The binder covers a largely hydrophobic surface of a bacterial rhodanese domain-containing protein, made up of a strand and the helices and loop around it.

Target sequence: MGVMDYFKTVPTMSAEDVRRLIAEKHPDEYNLVDVRQPTEYAREHIPGANLIPMAELKDRLHEIDPEKPTIVY

Starting nanobody (VHH): QVQLQESGGGLVQAGDSLRLSCTTSGSTSSINQVGWFRQAPGEEREFGASITRGGITLYADSVKGRFTISRDNAKNTVYLQMNSLKAEDTAVYYCAASRFIGAASDELYDYWGQGTQVTVSS

Predicted starting complex, target first:
Amino acid sequence: MGVMDYFKTVPTMSAEDVRRLIAEKHPDEYNLVDVRQPTEYAREHIPGANLIPMAELKDRLHEIDPEKPTIVY
Amino acid sequence: QVQLQESGGGLVQAGDSLRLSCTTSGSTSSINQVGWFRQAPGEEREFGASITRGGITLYADSVKGRFTISRDNAKNTVYLQMNSLKAEDTAVYYCAASRFIGAASDELYDYWGQGTQVTVSS
């Protein structure tokens, strides 16, 4: 039984998981990137997250600090 | 510069358990997440599970509750414990590494192993 590639979804880390991951870090220790669609970001996002949709991320790596771990959700 | 080697695949019967191992080596300082993907014949590669350097895990719904990902930092090894295996779990299982934390899309993984075959007979 094949998967319908046309509508395949990619799971993302939940806001709870993100908060747990960053709970003991200062904001300047990481890049926080929201890779969802602009409408999802505009509706609600984690404070401090920059929007870079998944399809654009590799072309927009220059917008993030390469010396910090990058968290995507 | 980063090498990933899977081991532990094989032929088992439905209901059996199997543990896969993924050992990382090389220039691993930029690796923040290791994941397991699988690909059945004629299908696209699908995400199974991932674990961050700090131990945060993410699971696809199809394996949640049956598979457990873990890591041994001292051995640079990530494990996938697969329980209650089904015929539909038959696939080549790939270990992959990413600089990104939280990634489940295969396009965000930069380094890949050769894959290990898991075959579950009914």

Residues are numbered sequentially along each chain, and belong to the binder unless assigned to the target. Initially, CDR3 makes most of the contacts, pairing with the target strand through I101. All structures and outcomes here are computed predictions, not measurements.

## Variant 1

N32L, I56W, R99N and I101M come together. I101 hydrogen-bonds to the backbone of target T70 and V72, I56 rests on target L21, and N32 and R99 are peripheral. With these mutations, the binder is predicted to bind less avidly. No reliable pose emerges to explain the loss.

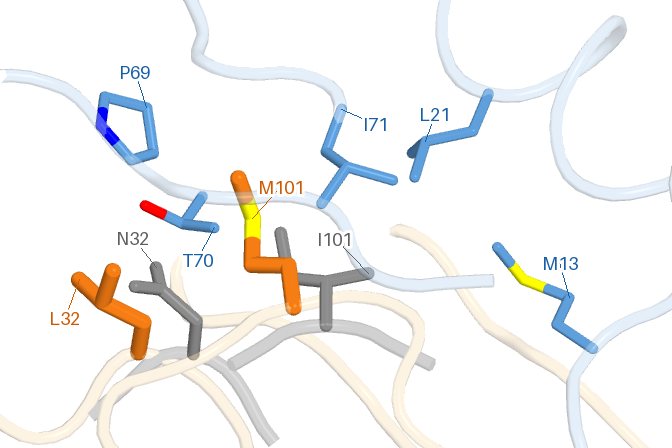
I101M and N32L near target M13, P69 and I71, with old side chains gray, new ones orange and target residues blue. Dashes in these pictures mark polar contacts in a single prediction; the discussion ignores those that don't recur across predictions.

## Variant 2

N32L, G102T, A104H and S105A alter two marginal residues, plus A104 and S105, which lie against target P11 and M54 respectively. Predicted affinity decreases. H104 bonds to the backbone of target P11 and L32 meets target P69, but S105's packing is mostly lost and F47 leaves target P11. The losses may outweigh the gains.

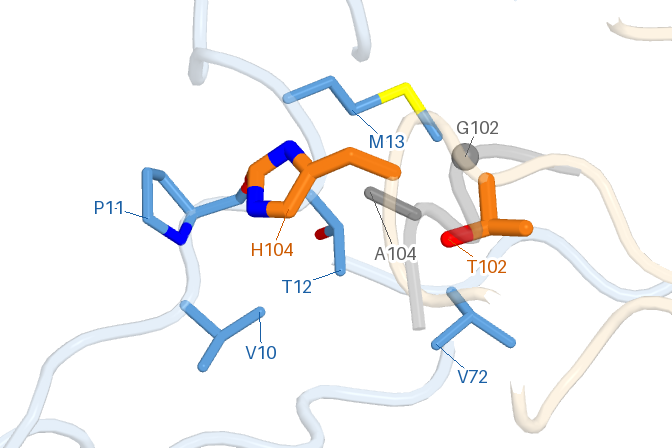
A104H and G102T near target P11, M13 and V72.

## Variant 3

G54D and L58Y change CDR2, where G54 has no lasting contact and L58 grazes target T12. With both in place, the target is modelled as better engaged, and this variant becomes the current lead. Y58 lies on target M13, G102 gains a backbone hydrogen bond to that methionine, and D54 stays free. Aromatic packing may help, though neither mutation is isolated.

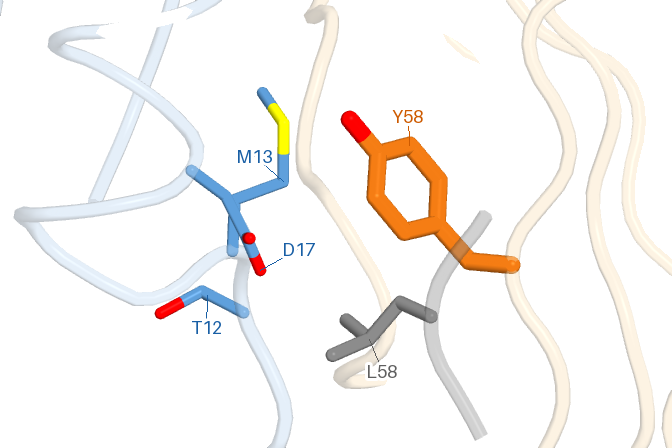
L58Y near target T12, M13 and D17.

## Variant 4

N32H, F100S, S105K and E107D are combined. F100 nestles among target L57, L61, T70 and V72, S105 and E107 touch target M54, and N32 is free. Predicted binding drops sharply, with no dependable pose. Replacing a ring with serine in a hydrophobic patch is one plausible cause.

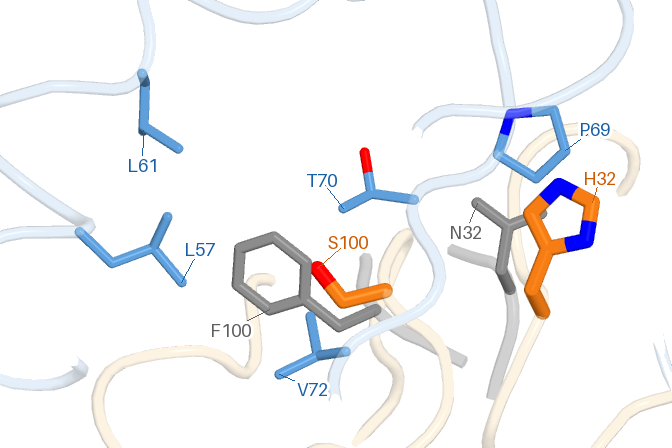
F100S and N32H near target L57, L61, P69 and V72.

## Variant 5

Y58F and G102R alter two partners of target M13, one packing against it and one bonding to its backbone. The binder is expected to bind far less avidly. Its placement is uncertain, but arginine may not fit where glycine approaches so closely.

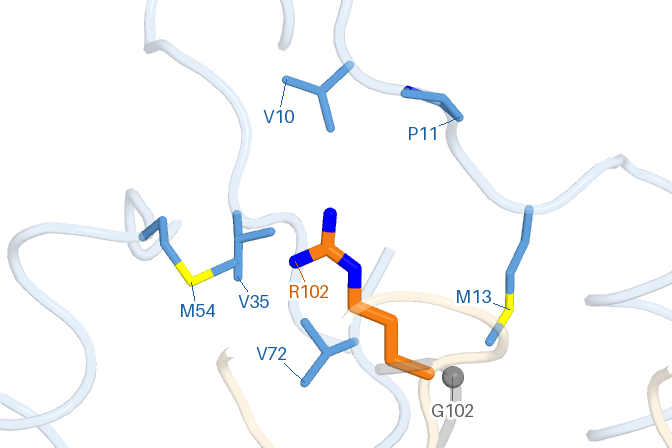
G102R near target M13, M54 and V72.

## Variant 6

A104M lengthens a CDR3 side chain resting on target P11. With this mutation, predicted affinity increases, making it the current lead. M104 spans target P11, T12 and M13, so the flexible, nonpolar chain probably helps by covering more of this loop.

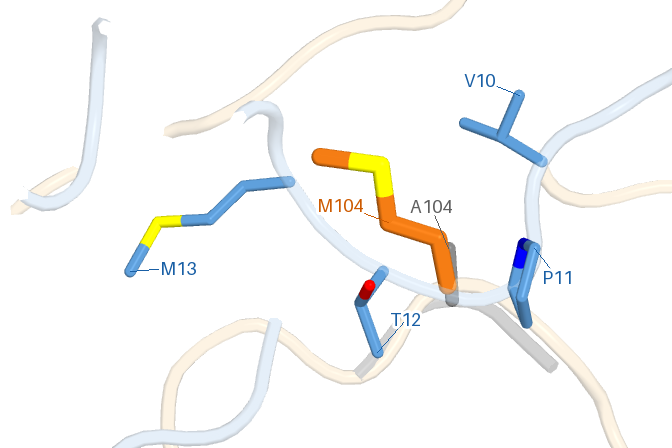
A104M near target P11, T12 and M13.

## Variant 7

Y58L and G102N replace the ring on target M13 and a glycine that now only skims target M13 and V72. The target is modelled as less well engaged than by the current lead. L58 meets target D17, while N102 touches target L21 and bonds to the backbone of target V72. M104 loses target T12, suggesting a cost in loop packing.

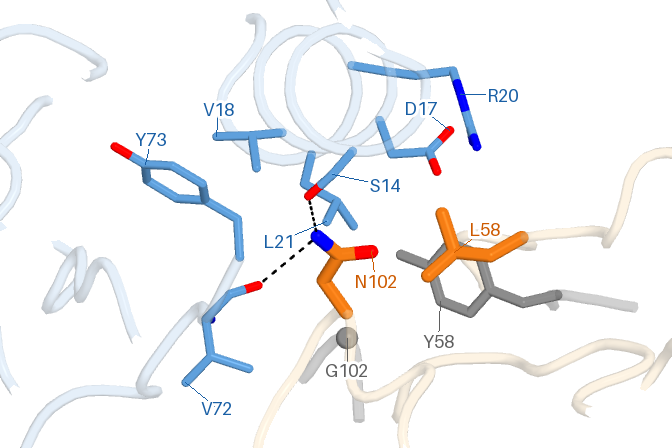
G102N and Y58L near target D17, L21 and V72.

## Variant 8

Y58P and G102F change the same two neighbours of target M13. Computed binding drops steeply, and the pose is unresolved. Proline may distort the CDR2 backbone, and phenylalanine may crowd the interface.

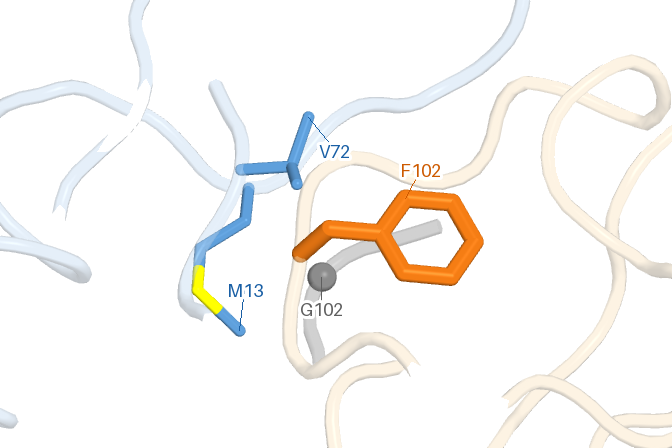
G102F near target M13 and V72.

## Variant 9

R99V, I101L, G102T and S105V all fall in CDR3. I101 pairs with the target strand, S105 touches target P11, and R99 and G102 make glancing contacts. The binder is predicted to bind much less avidly. No trustworthy pose results, though disturbed strand pairing is a possible cause.

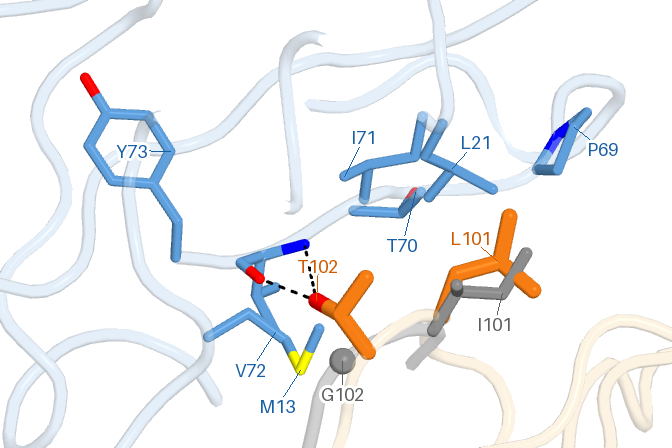
I101L and G102T near target T70, I71 and V72.

## Variant 10

D54G and Y58L restore two starting residues, replacing the free D54 and the ring on target M13. Affinity is expected to stay about level, and the current lead is kept. L58 reaches target M13 and D17, and the T57 backbone bonds to target R20. With M104 present, tyrosine appears dispensable.

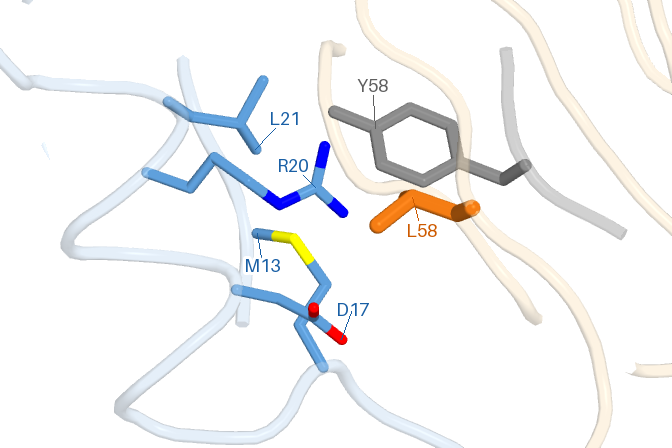
Y58L near target M13, D17 and R20.

## Variant 11

F100W, G102A, E107D and L108I alter the ring in the hydrophobic patch, the nearby glycine and two residues on target M54. With these in place, modelled engagement is far worse than the current lead's. The pose is uncertain, though tryptophan may be too large for the patch.

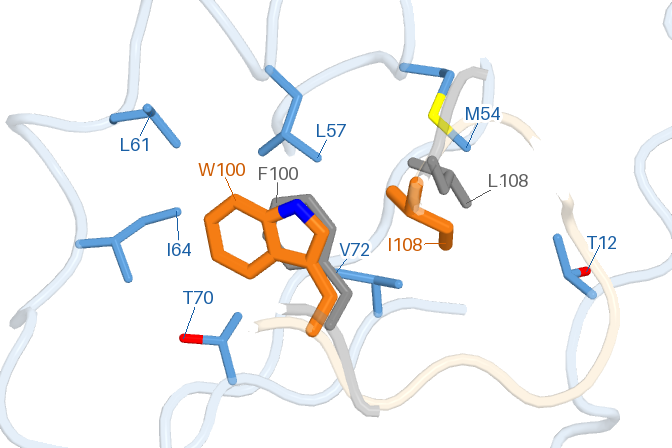
F100W and L108I near target M54, L57, L61 and V72.

## Variant 12

G102L and S105V add branched side chains where G102 skims target M13 and V72 and S105 meets target P11. Predicted binding falls sharply, with no settled pose. Crowding between the target's loop and strand may be responsible.

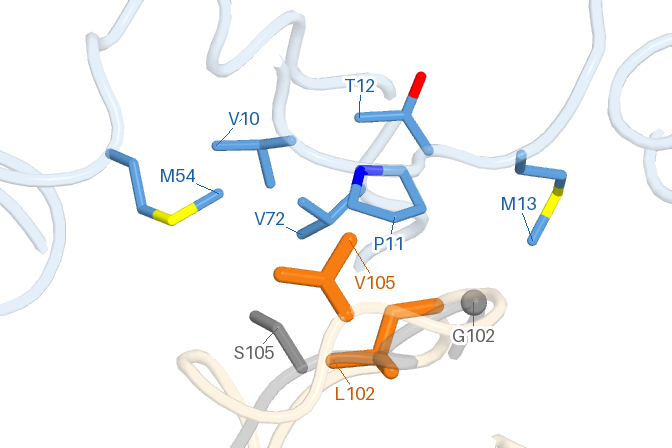
S105V and G102L near target P11, M13 and V72.

## Variant 13

G102N alone replaces the glycine beside target M13 and V72. The binder is expected to bind far less avidly. N102 contacts target M13 and bonds to the backbone of target V72, which does not explain the loss. In this setting, CDR3 may need glycine's small size or flexibility.

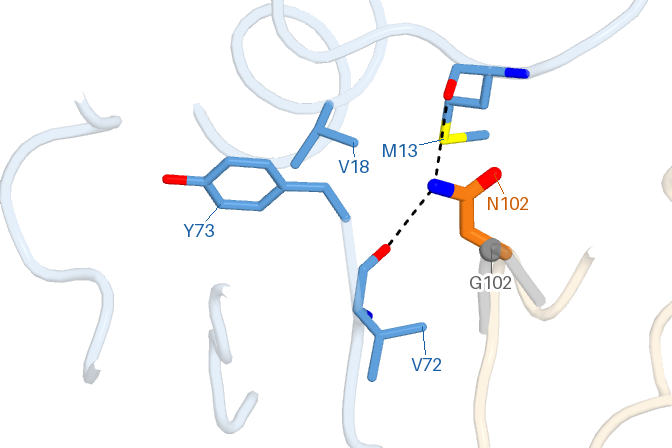
G102N near target M13, V18 and V72.

## Variant 14

I56S, G102E, L108F and D110Y change two lightly engaged residues, along with L108 on target M54 and D110, which forms a salt bridge with target K58. Predicted affinity decreases greatly. No reliable pose is found, but tyrosine cannot keep the charge pair, which may contribute.

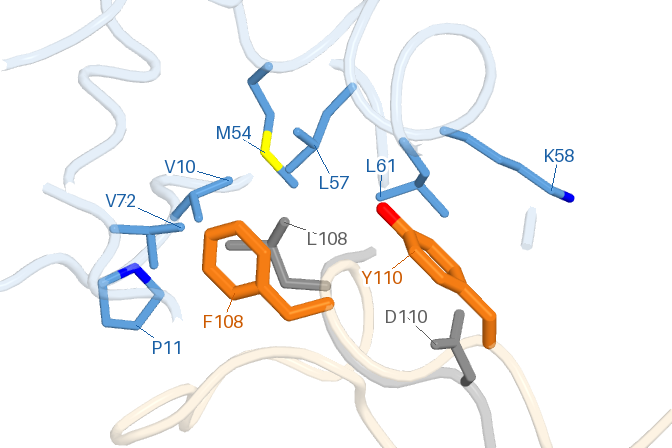
L108F and D110Y near target M54, L57 and K58.

## Variant 15

Y58A and G102S remove the ring on target M13 and enlarge the glycine beside it. The target is modelled as engaged much less well. S102 meets target M13 and D54 pairs with target K25, but A58 and M104 both lack packing on that methionine, a likely cost.

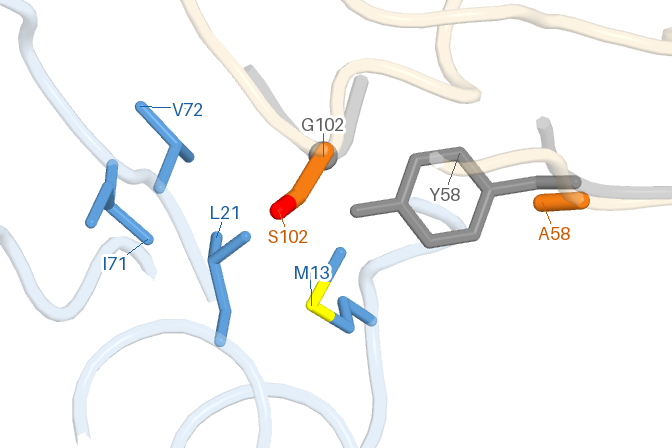
G102S and Y58A near target M13, L21 and V72.

## Variant 16

I56L and G102Y alter light contacts, of I56 with target L21 and of G102 with target M13 and V72. Computed binding drops heavily, leaving the placement unclear. Bulk at position 102 is again a possible cause.

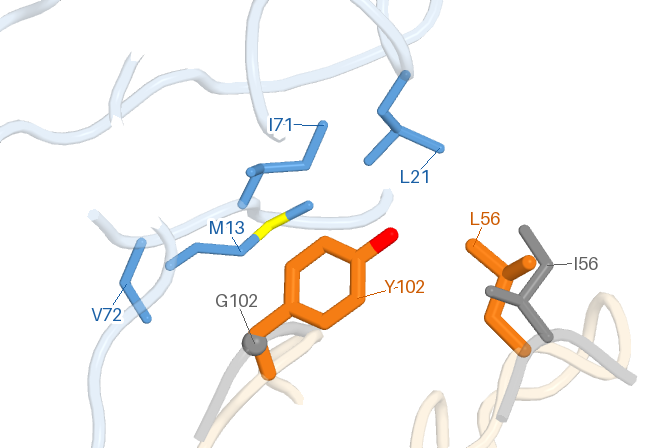
G102Y and I56L near target M13, L21 and V72.

## Variant 17

A103W and S105A replace an alanine grazing target V72 and a serine on target P11. The binder is predicted to bind far less avidly. W103 lies on target T12 and D54 pairs with target K25, while A105 only brushes target V10. The large ring may unsettle CDR3, or the serine may be missed.

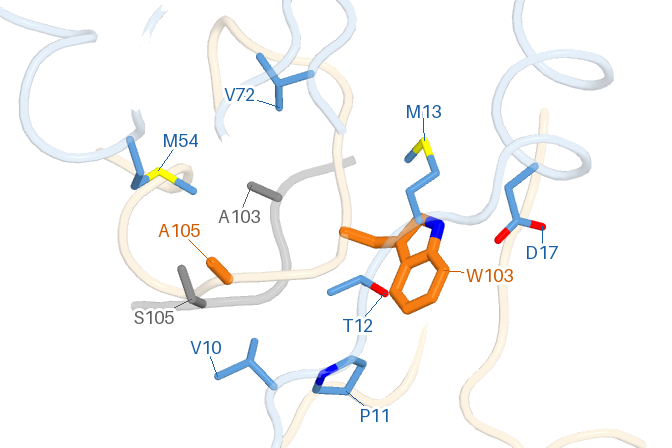
A103W and S105A near target V10, P11, T12 and V72.

## Variant 18

Q33E, Y58L, G102N and M104R are combined. Q33 in CDR1 is free, Y58 and G102 border target M13, and M104 covers target P11 to M13. Predicted affinity increases, and this variant becomes the current lead.

The pose shifts. R104 lies on target M13 and forms a salt bridge with target D17, which L58 also touches. N102 meets target L21 and bonds to the backbone of target V72. D54 pairs with target K25, the T57 backbone bonds to target R20, and E33 stays free. Only Q33E and M104R distinguish this from variant 7, so the arginine is the likelier cause, although it is not tested alone.

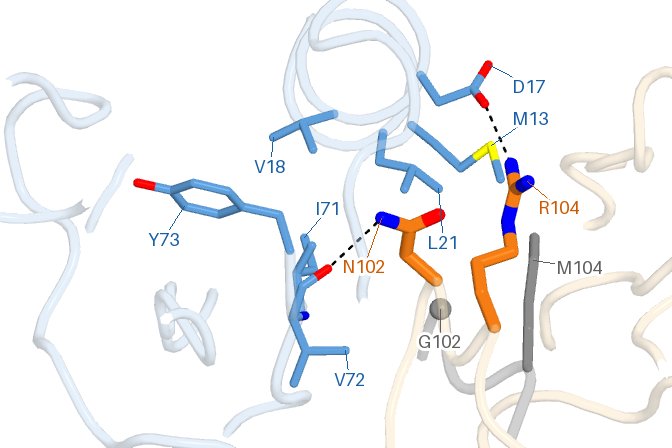
G102N and M104R near target M13, D17, L21 and V72.

## What the target wants

The best design is variant 18, which carries Q33E, G54D, G102N and A104R relative to the start and is predicted to bind far better.

Final sequence: QVQLQESGGGLVQAGDSLRLSCTTSGSTSSINEVGWFRQAPGEEREFGASITRDGITLYADSVKGRFTISRDNAKNTVYLQMNSLKAEDTAVYYCAASRFINARSDELYDYWGQGTQVTVSS

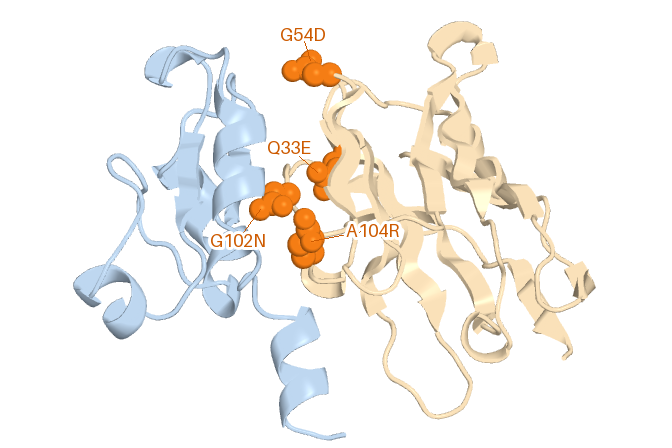
The final complex, with the target pale blue, the binder pale orange and side chains that differ from the start as orange spheres.

The predictions favor a hydrophobic CDR3 core, with F100 among target L57, L61, T70 and V72, and I101 pairing its backbone with the target strand. E107 and L108 cover target M54, while I56 rests on target L21. Variants that change these residues all fare worse, though each carries several mutations.

Around this core, the predictions favor a long side chain at 104 that reaches target M13, tyrosine or leucine at 58, and complementary charges: R104 with target D17, D54 with target K25, and D110 with target K58.

They disfavor replacing G102, except with asparagine in the shifted pose that comes with E33, L58 and R104. Variants with bulky residues at 102 or 103, or without S105, also do poorly. A new contact alone does not ensure better predicted binding, since its value appears to depend on the residues around it.